Substitutions in a nanobody designed against a HAD-IA family hydrolase

Target, a HAD-IA family hydrolase from Marinospirillum sp.: MHRIQLIIFDLDGTLLDTAPEVTLAANDALEEAGLRAISLEQTRQWVGRGAENFLEKALEFSAGQKKVVFAELLARFYYFYEKYSGTRSYLYPSAKEVVQYFHQQGKRLAVLTNKFKAGADKTLQAHGLYDYFDEVLGGDSFADKKPNPVGVHYLLDKYRVAPDEVLFLGDSSHDVQTAHQAGVKVWVFPHGYNHGEPLAASNPDRILTGFDELLQRL

Starting nanobody (numbered sequentially, like the target): QVQLVETGGGLVQAGGSLRLSCAASGNTSNIERMGWFRQAPGKQRELVAAIFDTGFLSYADSVKGRFTISRDNTKGSVYLQMNSLKPEDTAVYYCAAALLIGRHPTETYWGRGTQVTVSS

Here is the predicted structure of the unmutated complex.
Amino acid sequence: MHRIQLIIFDLDGTLLDTAPEVTLAANDALEEAGLRAISLEQTRQWVGRGAENFLEKALEFSAGQKKVVFAELLARFYYFYEKYSGTRSYLYPSAKEVVQYFHQQGKRLAVLTNKFKAGADKTLQAHGLYDYFDEVLGGDSFADKKPNPVGVHYLLDKYRVAPDEVLFLGDSSHDVQTAHQAGVKVWVFPHGYNHGEPLAASNPDRILTGFDELLQRL
Amino acid sequence: QVQLVETGGGLVQAGGSLRLSCAASGNTSNIERMGWFRQAPGKQRELVAAIFDTGFLSYADSVKGRFTISRDNTKGSVYLQMNSLKPEDTAVYYCAAALLIGRHPTETYWGRGTQVTVSS
């Protein structure tokens, strides 16, 4: 920890449980299209790879005999998703305290999420986290999303930090892959969304029980 | 206020090249990044290439090795050199600029777009 100068956080499933508001947004878009609703548990299985990927899975499940223009459904989903961002989400225990601690220690803090930036900003603002972060990077900030390491490479360049000075905190195999490709340390939490797959199989540097354990290690 | 004007689009044969230009005017001193998006009929607008105020460059995987983004700091212009064009590159290309207001970008400005059509 003493060498760490930059902490990168995933958002959905790491800092905040956002599946309830994603479910609301998806169901409003699906209902407008005359399609059946999805469940919260289905949302938890499908989130993490960006809005297009999520909505493709939701449509595959919800499609009856109806034909839907995917681009139109996606535009409606983005509308509702931004509308509901920050309204039905919950901080994981001690998440804010950890963010505050690193901020007080003078560390650079960034969010790197596959969620679109406007929604990420709004969600962080709603939970009083936004002003702690030097940078918030969404799924639309670069041409490619996680597990592509471009977001991490950008932060390394911007803040002139070496890879061994970075800690990535996430909740999924995509976070581990992103960190591995960028050559940075990655610790993961089991409380988030990993598509029903065991986190240990992705070979993270550490699996924490939660943010309380992280505080104990500081 | 930032105004963005794209030029250089047109019709080209597959395998050919085009160079797009984006002229930025107005209050340009706080532009954090400029980039090129494209939108084909029936598809979502996608980011193609971006250049950041730090000099960092980013490209979509579909255009790496074929497209090059650059900036003329003297003119404040951003360019997209498009080589080895394919019919699937056919789209309206939009220049975009994100302004840094405070710690994080809060506004994105868009040009009106320029059509690129690649015939087989």
């Amino acid at each position: 920890m003493h060498r760490i100068q930059l902490i990168i956080f995933d958002l959905d499933g790491t800092l905040l449980d956002t599946a309830p508001e994603v479910t609301l947004a998806a169901n409003d878009a699906l209902e407008e299209a005359g399609l059946r609703a999805i469940s919260l548990e289905q949302t938890r299985q499908w989130v993490g790879r960006g809005a297009e990927n999520f909505l493709e899975k939701a449509l595959e499940f919800s499609a009856g005999q109806k034909k839907v223009v995917f681009a139109e459904l996606l535009a409606r989903f983005y509308y509702f998703y931004e509308k509901y961002s920050g309204t039905r989400s919950y901080l994981y225990p001690s998440a804010k305290e950890v963010v505050q601690y690193f901020h007080q220690q003078g560390k650079r803090l960034a969010v790197l999420t596959n969620k679109f930036k406007a929604g990420a900003d709004k969600t962080l603002q709603a939970h009083g986290l936004y002003d702690y972060f030097d940078e918030v990077l969404g799924g639309d900030s670069f041409a490619d999303k996680k597990p592509n390491p471009v977001g991490v490479h950008y932060l390394l360049d911007k803040y002139r930090v070496a890879p061994d000075e970075v800690l990535f905190l996430g909740d999924s195999s995509h976070d581990v892959q992103t960190a591995h490709q960028a050559g940075v340390k990655v610790w993961v939490f089991p409380h988030g969304y990993n598509h029903g797959e065991p986190l240990a199989a992705s070979n993270p540097d550490r699996i924490l029980t939660g943010f309380d354990e992280l505080l104990q290690r500081l | 206020q930032v105004q963005l004007v794209e030029t250089g689009g047109g019709l080209v044969q597959a395998g050919g090249s085009l160079r797009l230009s984006c002229a930025a005017s107005g209050n340009t001193s706080n532009i954090e990044r400029m980039g090129w998006f494209r939108q084909a009929p029936g598809k979502q607008r996608e980011l193609v290439a971006a250049i950041f105020d730090t000099g960092f460059l980013s490209y979509a995987d579909s255009v790496k090795g074929r497209f090059t983004i650059s900036r003329d700091n003297t003119k404040g212009s951003v360019y997209l050199q498009m080589n080895s064009l394919k019919p699937e590159d056919t789209a309206v290309y939009y220049c975009a600029a994100a302004l840094l207001i405070g710690r994080h970008p809060t506004e994105t400005y868009w040009g009106r777009g320029t059509q690129v059509t690649v015939s087989s």

Every structure and binding effect described here was computed, not measured.

1. The nanobody received serine 58 to arginine in CDR2, with arginine 103 to asparagine and histidine 104 to arginine in CDR3. Ser58 had grazed target Phe142, Ala143 and Val150, and Arg103 target Asp131, Phe133 and Asp134. His104 had hydrogen-bonded to target Tyr130 and the Phe133 backbone. Modelled with the target, the variant seemed a much weaker binder. No reliable pose emerged, leaving the cause unresolved.

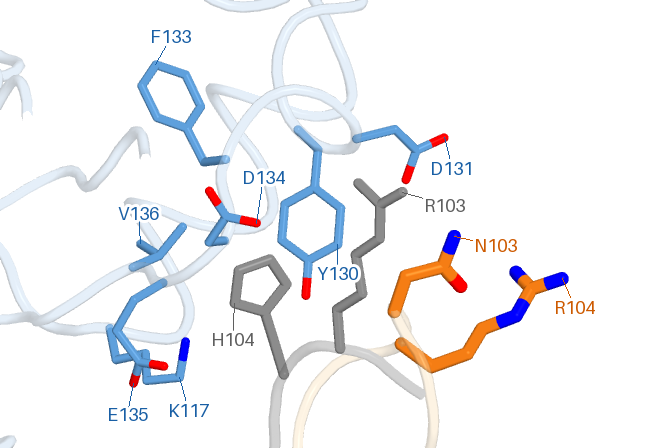
Histidine 104 to arginine and arginine 103 to asparagine, overlaid on the earlier pose near target Tyr130 and Asp134, with old side chains gray, new ones orange and target residues blue. Each close-up shows one of several predicted models, with close polar atoms joined by dashes; the text follows the consensus of the predictions, so the two can differ.

2. CDR2 received phenylalanine 52 to valine and phenylalanine 56 to isoleucine. Phe52 had rested against target Phe142 and Tyr154, and Phe56 against target Val150, His153, Tyr154 and Asp157. The pair appeared to impair predicted binding severely. The model found no dependable placement; smaller, branched side chains probably could not cover this largely aromatic patch.

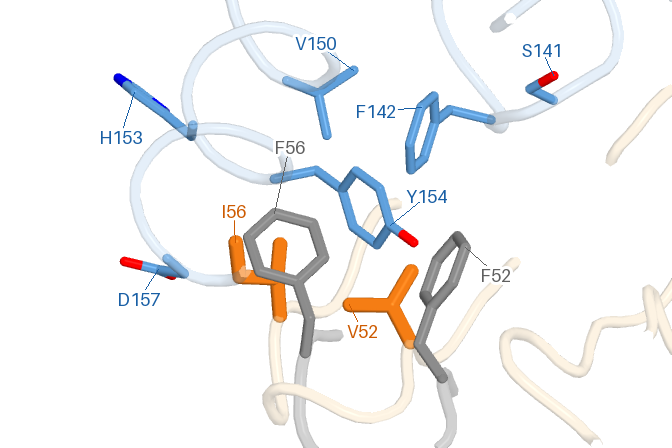
Phenylalanine 52 to valine and phenylalanine 56 to isoleucine, with target Phe142, His153 and Tyr154.

3. This variant combined glutamate 32 to aspartate in CDR1, phenylalanine 52 to tyrosine and histidine 104 to leucine. Glu32 had sat near the like-charged target Glu135, Phe52 against the target's aromatic patch, and His104 against target Tyr130 and Asp134 through Val136. Note on the trio: predicted affinity fell sharply. The pose was uncertain. Leucine's side chain cannot hydrogen-bond, which may have contributed.

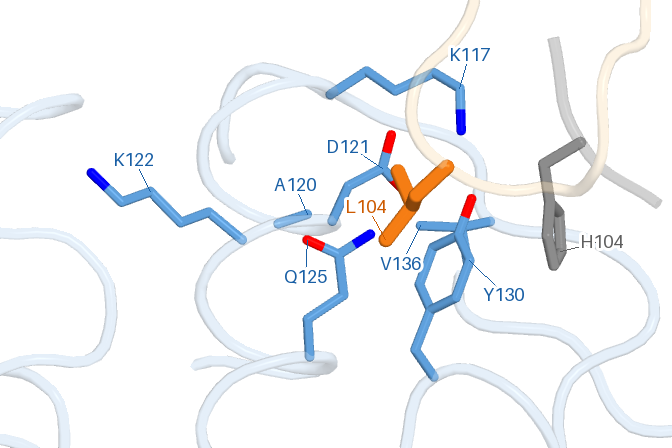
Histidine 104 to leucine, overlaid on the earlier pose near target Gln125, Tyr130 and Val136.

4. Serine 58 to aspartate accompanied arginine 103 to tyrosine, replacing residues that had only brushed the target, around Phe142 and Asp134 respectively. The modelled variant seemed a much stronger binder and became the incumbent. Asp58 lay against target Phe142 and hydrogen-bonded to the Ala143 backbone, while Tyr103 skimmed target Asp140. Nanobody Asp61 gained contacts with target Asp144 and Asn148, and Arg33 with target Ser141; Glu32's like-charge approach and His104's packing against target Tyr130 disappeared. A carboxylate accepting a backbone hydrogen bond plausibly anchored CDR2, though neither substitution was tested alone.

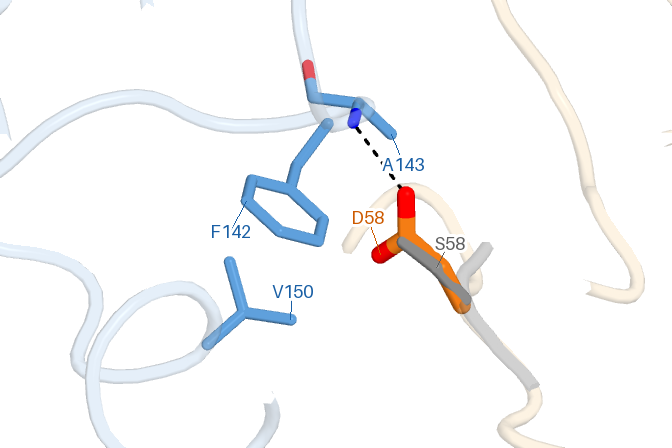
Serine 58 to aspartate, with target Phe142, Ala143 and Val150.

5. Phenylalanine 52 to tyrosine was paired with tyrosine 103 to asparagine. Phe52 had contacted target Phe142 and Tyr154; Tyr103 had just reached target Asp140. The substitutions appeared to impair predicted binding. Tyr52 kept only target Tyr154, and Asn103 had no lasting partner. Nanobody Arg33 lost contacts with target Asp140 and Ser141, and Ile101 with target Leu137. The added hydroxyl may have unsettled the ring's fit.

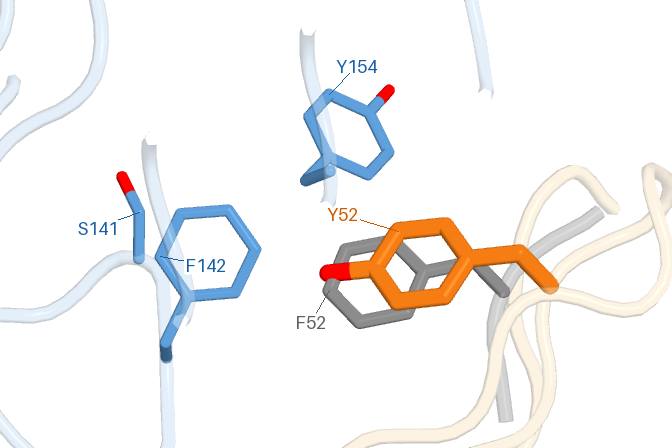
Phenylalanine 52 to tyrosine, with target Ser141, Phe142 and Tyr154.

6. Proline 105 to arginine replaced a CDR3 residue lacking persistent target contacts. Note on this substitution: predicted affinity stayed about the same, and the incumbent remained. The pose shifted, with Arg105 brushing target Tyr130 and His104 hydrogen-bonding to the target backbone at Phe133 and Asp134. Arg33 and Ile101 shed the same contacts as in variant 5, so gains and losses perhaps cancelled.

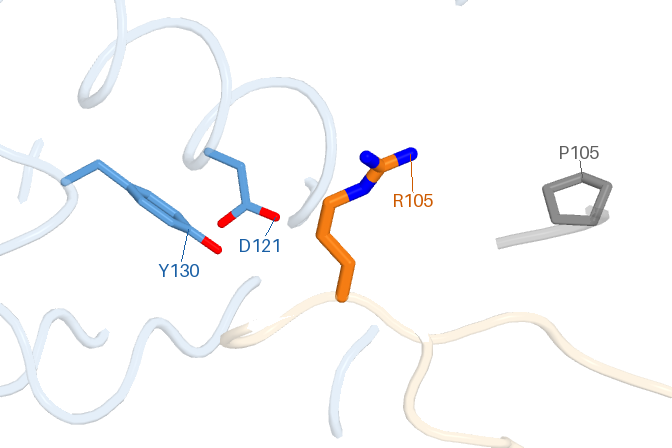
Proline 105 to arginine near target Asp121 and Tyr130, with the old binder overlaid on the new pose.

7. Phenylalanine 56 to tyrosine joined isoleucine 101 to leucine and glycine 102 to tyrosine in CDR3. Phe56 had leaned on the target helix around Tyr154. Ile101 had met target Leu137, Ser141 and Tyr154, its backbone hydrogen-bonding to Ser141, and Gly102 had skimmed target Lys117, Asp140 and Ser141. In the model, this variant seemed a far weaker binder. It had no credible pose; crowding from a ring in place of glycine was one possible cause.

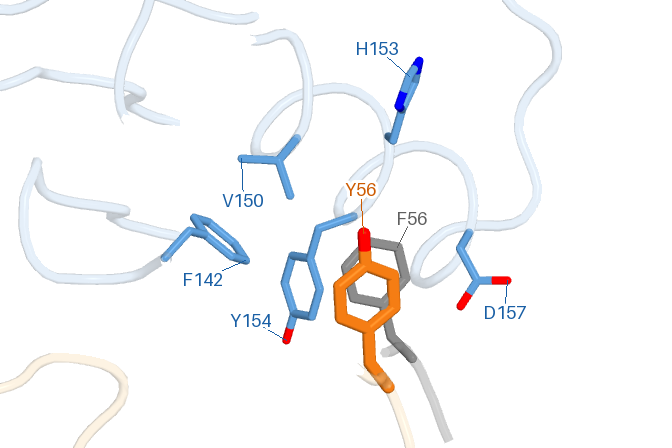
Phenylalanine 56 to tyrosine, with target Val150, His153, Tyr154 and Asp157.

8. Tyrosine 59 to histidine altered a CDR2 residue in slight contact with target Ala143 and Asp144. The substitution appeared to improve predicted binding and joined the incumbent. His59 made the same slight contacts, so they did not explain the gain. The effect may have been indirect: neighbouring Asp58 now reached target Val150, although Arg33 lost its hydrogen bond to the target's Asp140 backbone.

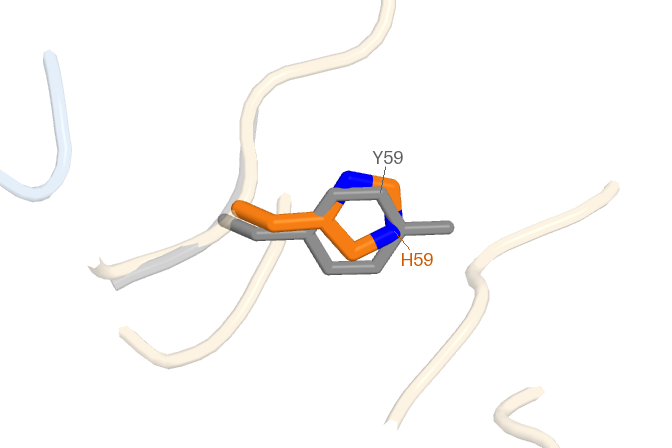
Tyrosine 59 to histidine, with no target residue close enough to be drawn.

9. This variant carried phenylalanine 56 to arginine, aspartate 58 to arginine and tyrosine 103 to asparagine. Phe56 had covered the target helix, Asp58 had bonded to the target's Ala143 backbone, and Tyr103 had no stable contact. Note on the combination: predicted affinity dropped steeply. No trustworthy complex formed. Long, positive side chains probably suited neither CDR2 site.

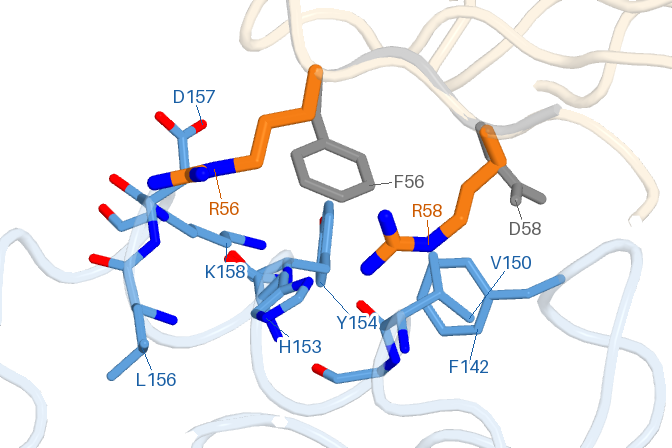
Phenylalanine 56 to arginine and aspartate 58 to arginine, overlaid on the earlier pose near target Phe142, Val150 and Tyr154.

10. Arginine 33 to glycine in CDR1 accompanied aspartate 58 to tyrosine. Both old residues had hydrogen-bonded to the target backbone, Arg33 at Ser141 and Asp58 at Ala143. The modelled variant seemed a much weaker binder. Its placement was unreliable, perhaps because both anchors to this target loop were removed together.

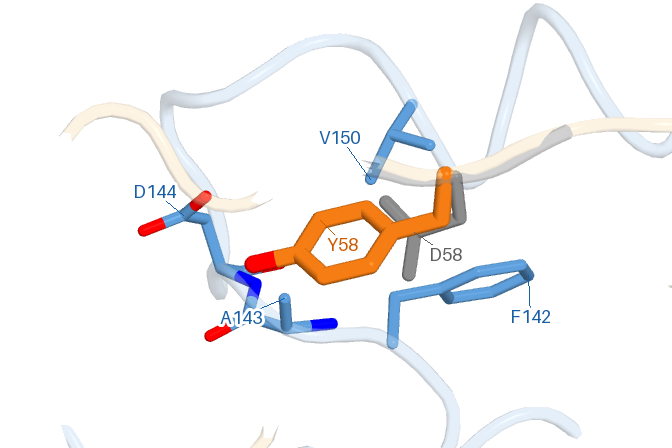
Aspartate 58 to tyrosine, overlaid on the earlier pose near target Phe142, Ala143 and Val150.

11. Aspartate 58 to glutamine was made alone. Besides its backbone bond, Asp58 had nestled against target Phe142 and Val150. The substitution appeared to impair predicted binding greatly. The pose became uncertain. Glutamine is polar but longer and uncharged, suggesting that the site depended on aspartate's short reach, its charge, or both.

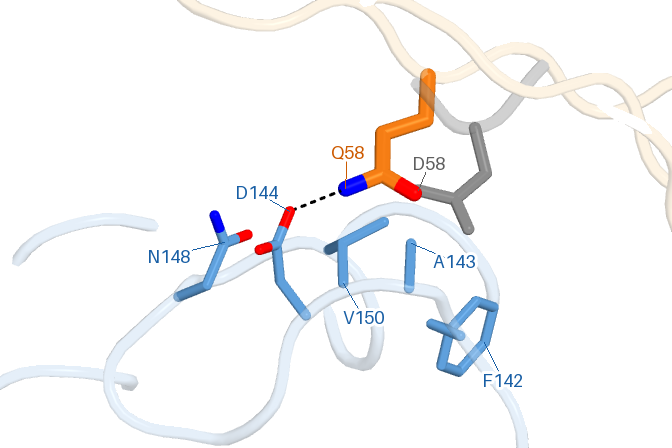
Aspartate 58 to glutamine, with target Phe142, Ala143, Asn148 and Val150.

12. CDR2 received threonine 54 to aspartate and aspartate 58 to glutamate. Thr54 had touched target Lys158, and Asp58 target Phe142, Ala143 and Val150. Note on the pair: predicted affinity weakened greatly. No dependable pose resulted. Glutamate kept the charge, hinting that length mattered at 58, although Asp54 could also have been responsible.

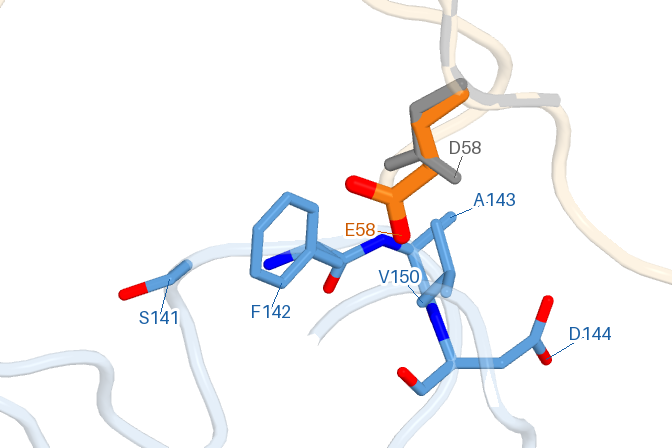
Aspartate 58 to glutamate, overlaid on the earlier pose near target Phe142, Ala143 and Asp144.

13. CDR3 received tyrosine 103 to arginine, histidine 104 to lysine and proline 105 to glutamine. None of the old residues held a consistent target contact in the incumbent. Modelled with the target, the variant seemed a stronger binder and became the incumbent. Lys104 lay against target Tyr130 and hydrogen-bonded to the Tyr130 and Phe133 backbone. Arg103 grazed target Asp131, Phe133 and Asp134, and Gln105 target Gln125 and Tyr130, while Thr54 left target Lys158. Lysine's amine suits backbone carbonyls and plausibly secured the loop, though its contribution was not isolated.

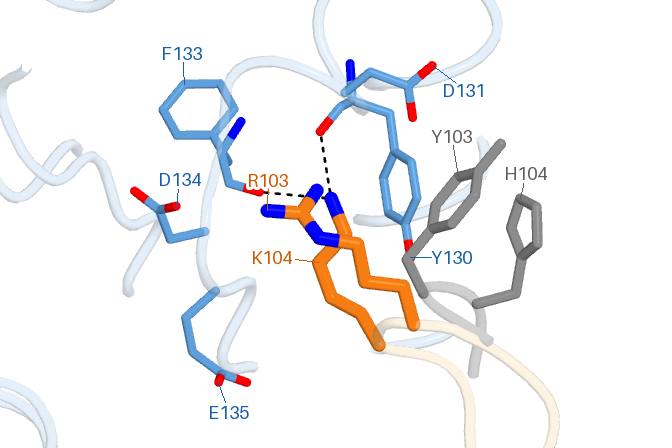
Histidine 104 to lysine and tyrosine 103 to arginine near target Tyr130, Phe133 and Asp134, with the old binder overlaid on the new pose.

14. Arginine 33 to proline was paired with histidine 59 to asparagine. Arg33 had brushed target Ser141, and His59 target Ala143 and Asp144. The substitutions appeared to impair predicted binding severely. Pro33 had no lasting contact, and Asn59 matched histidine's. Lys104 lost its hold on target Tyr130 and Phe133, although Arg103 engaged target Tyr130 and Asp131. Proline may have distorted CDR1 and displaced CDR3.

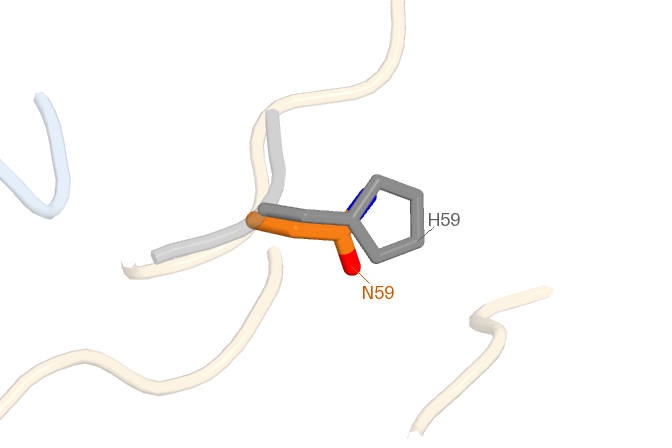
Histidine 59 to asparagine, with no target residue near enough to show.

15. Arginine 33 to tyrosine accompanied histidine 59 to tyrosine. Arg33 had lightly touched target Ser141, and His59 target Ala143 and Asp144. Note on these substitutions: predicted affinity weakened. Tyr33 made no persistent contact, and Tyr59 kept the same light ones. The contacts explained little, but the result agreed with variant 8's preference for histidine.

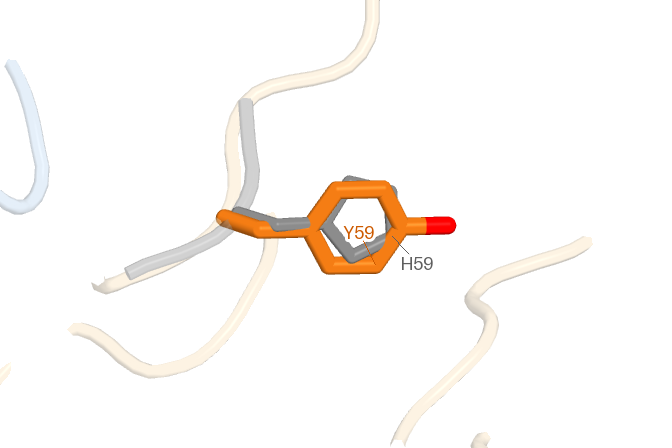
Histidine 59 to tyrosine, with no target residue within drawing range.

Variant 13 was the best overall, predicted to bind far better than the start through a confidently modelled interface. It carried serine 58 to aspartate, tyrosine 59 to histidine, histidine 104 to lysine and proline 105 to glutamine; position 103 had returned to arginine.

Final nanobody: QVQLVETGGGLVQAGGSLRLSCAASGNTSNIERMGWFRQAPGKQRELVAAIFDTGFLDHADSVKGRFTISRDNTKGSVYLQMNSLKPEDTAVYYCAAALLIGRKQTETYWGRGTQVTVSS

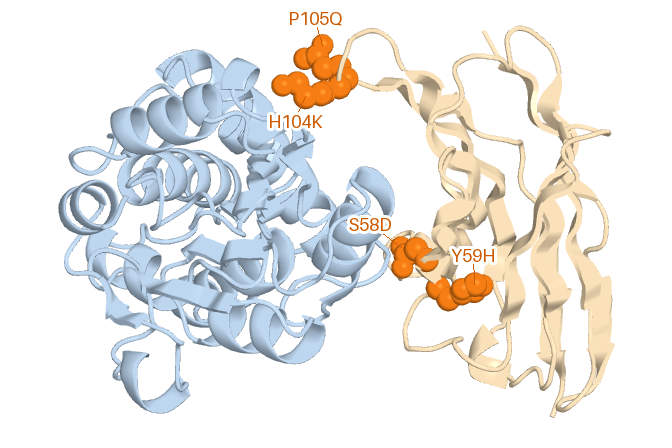
The final complex, with the target pale blue, the nanobody pale orange and side chains differing from the start as orange spheres.

Against this target, the predictions favored phenylalanines at nanobody positions 52 and 56, covering target Phe142 and the helix around Tyr154, and a short aspartate at 58, bonding to the target's Ala143 backbone. They also favored histidine at 59, for unclear reasons, and lysine at 104, alongside Arg103 and Gln105, reaching the target backbone at Tyr130 and Phe133. The framework, never varied, completed the interface: Gln44 met target Leu74, Leu47 met target Phe142 and Ala143, and Asp61 hydrogen-bonded to target Asp144 and Asn148 despite sharing Asp144's charge.

The predictions disfavored longer side chains at 58, most clearly glutamine. Replacing Phe52, Phe56 or Arg33 also always lowered predicted binding, though only ever in combination with other substitutions.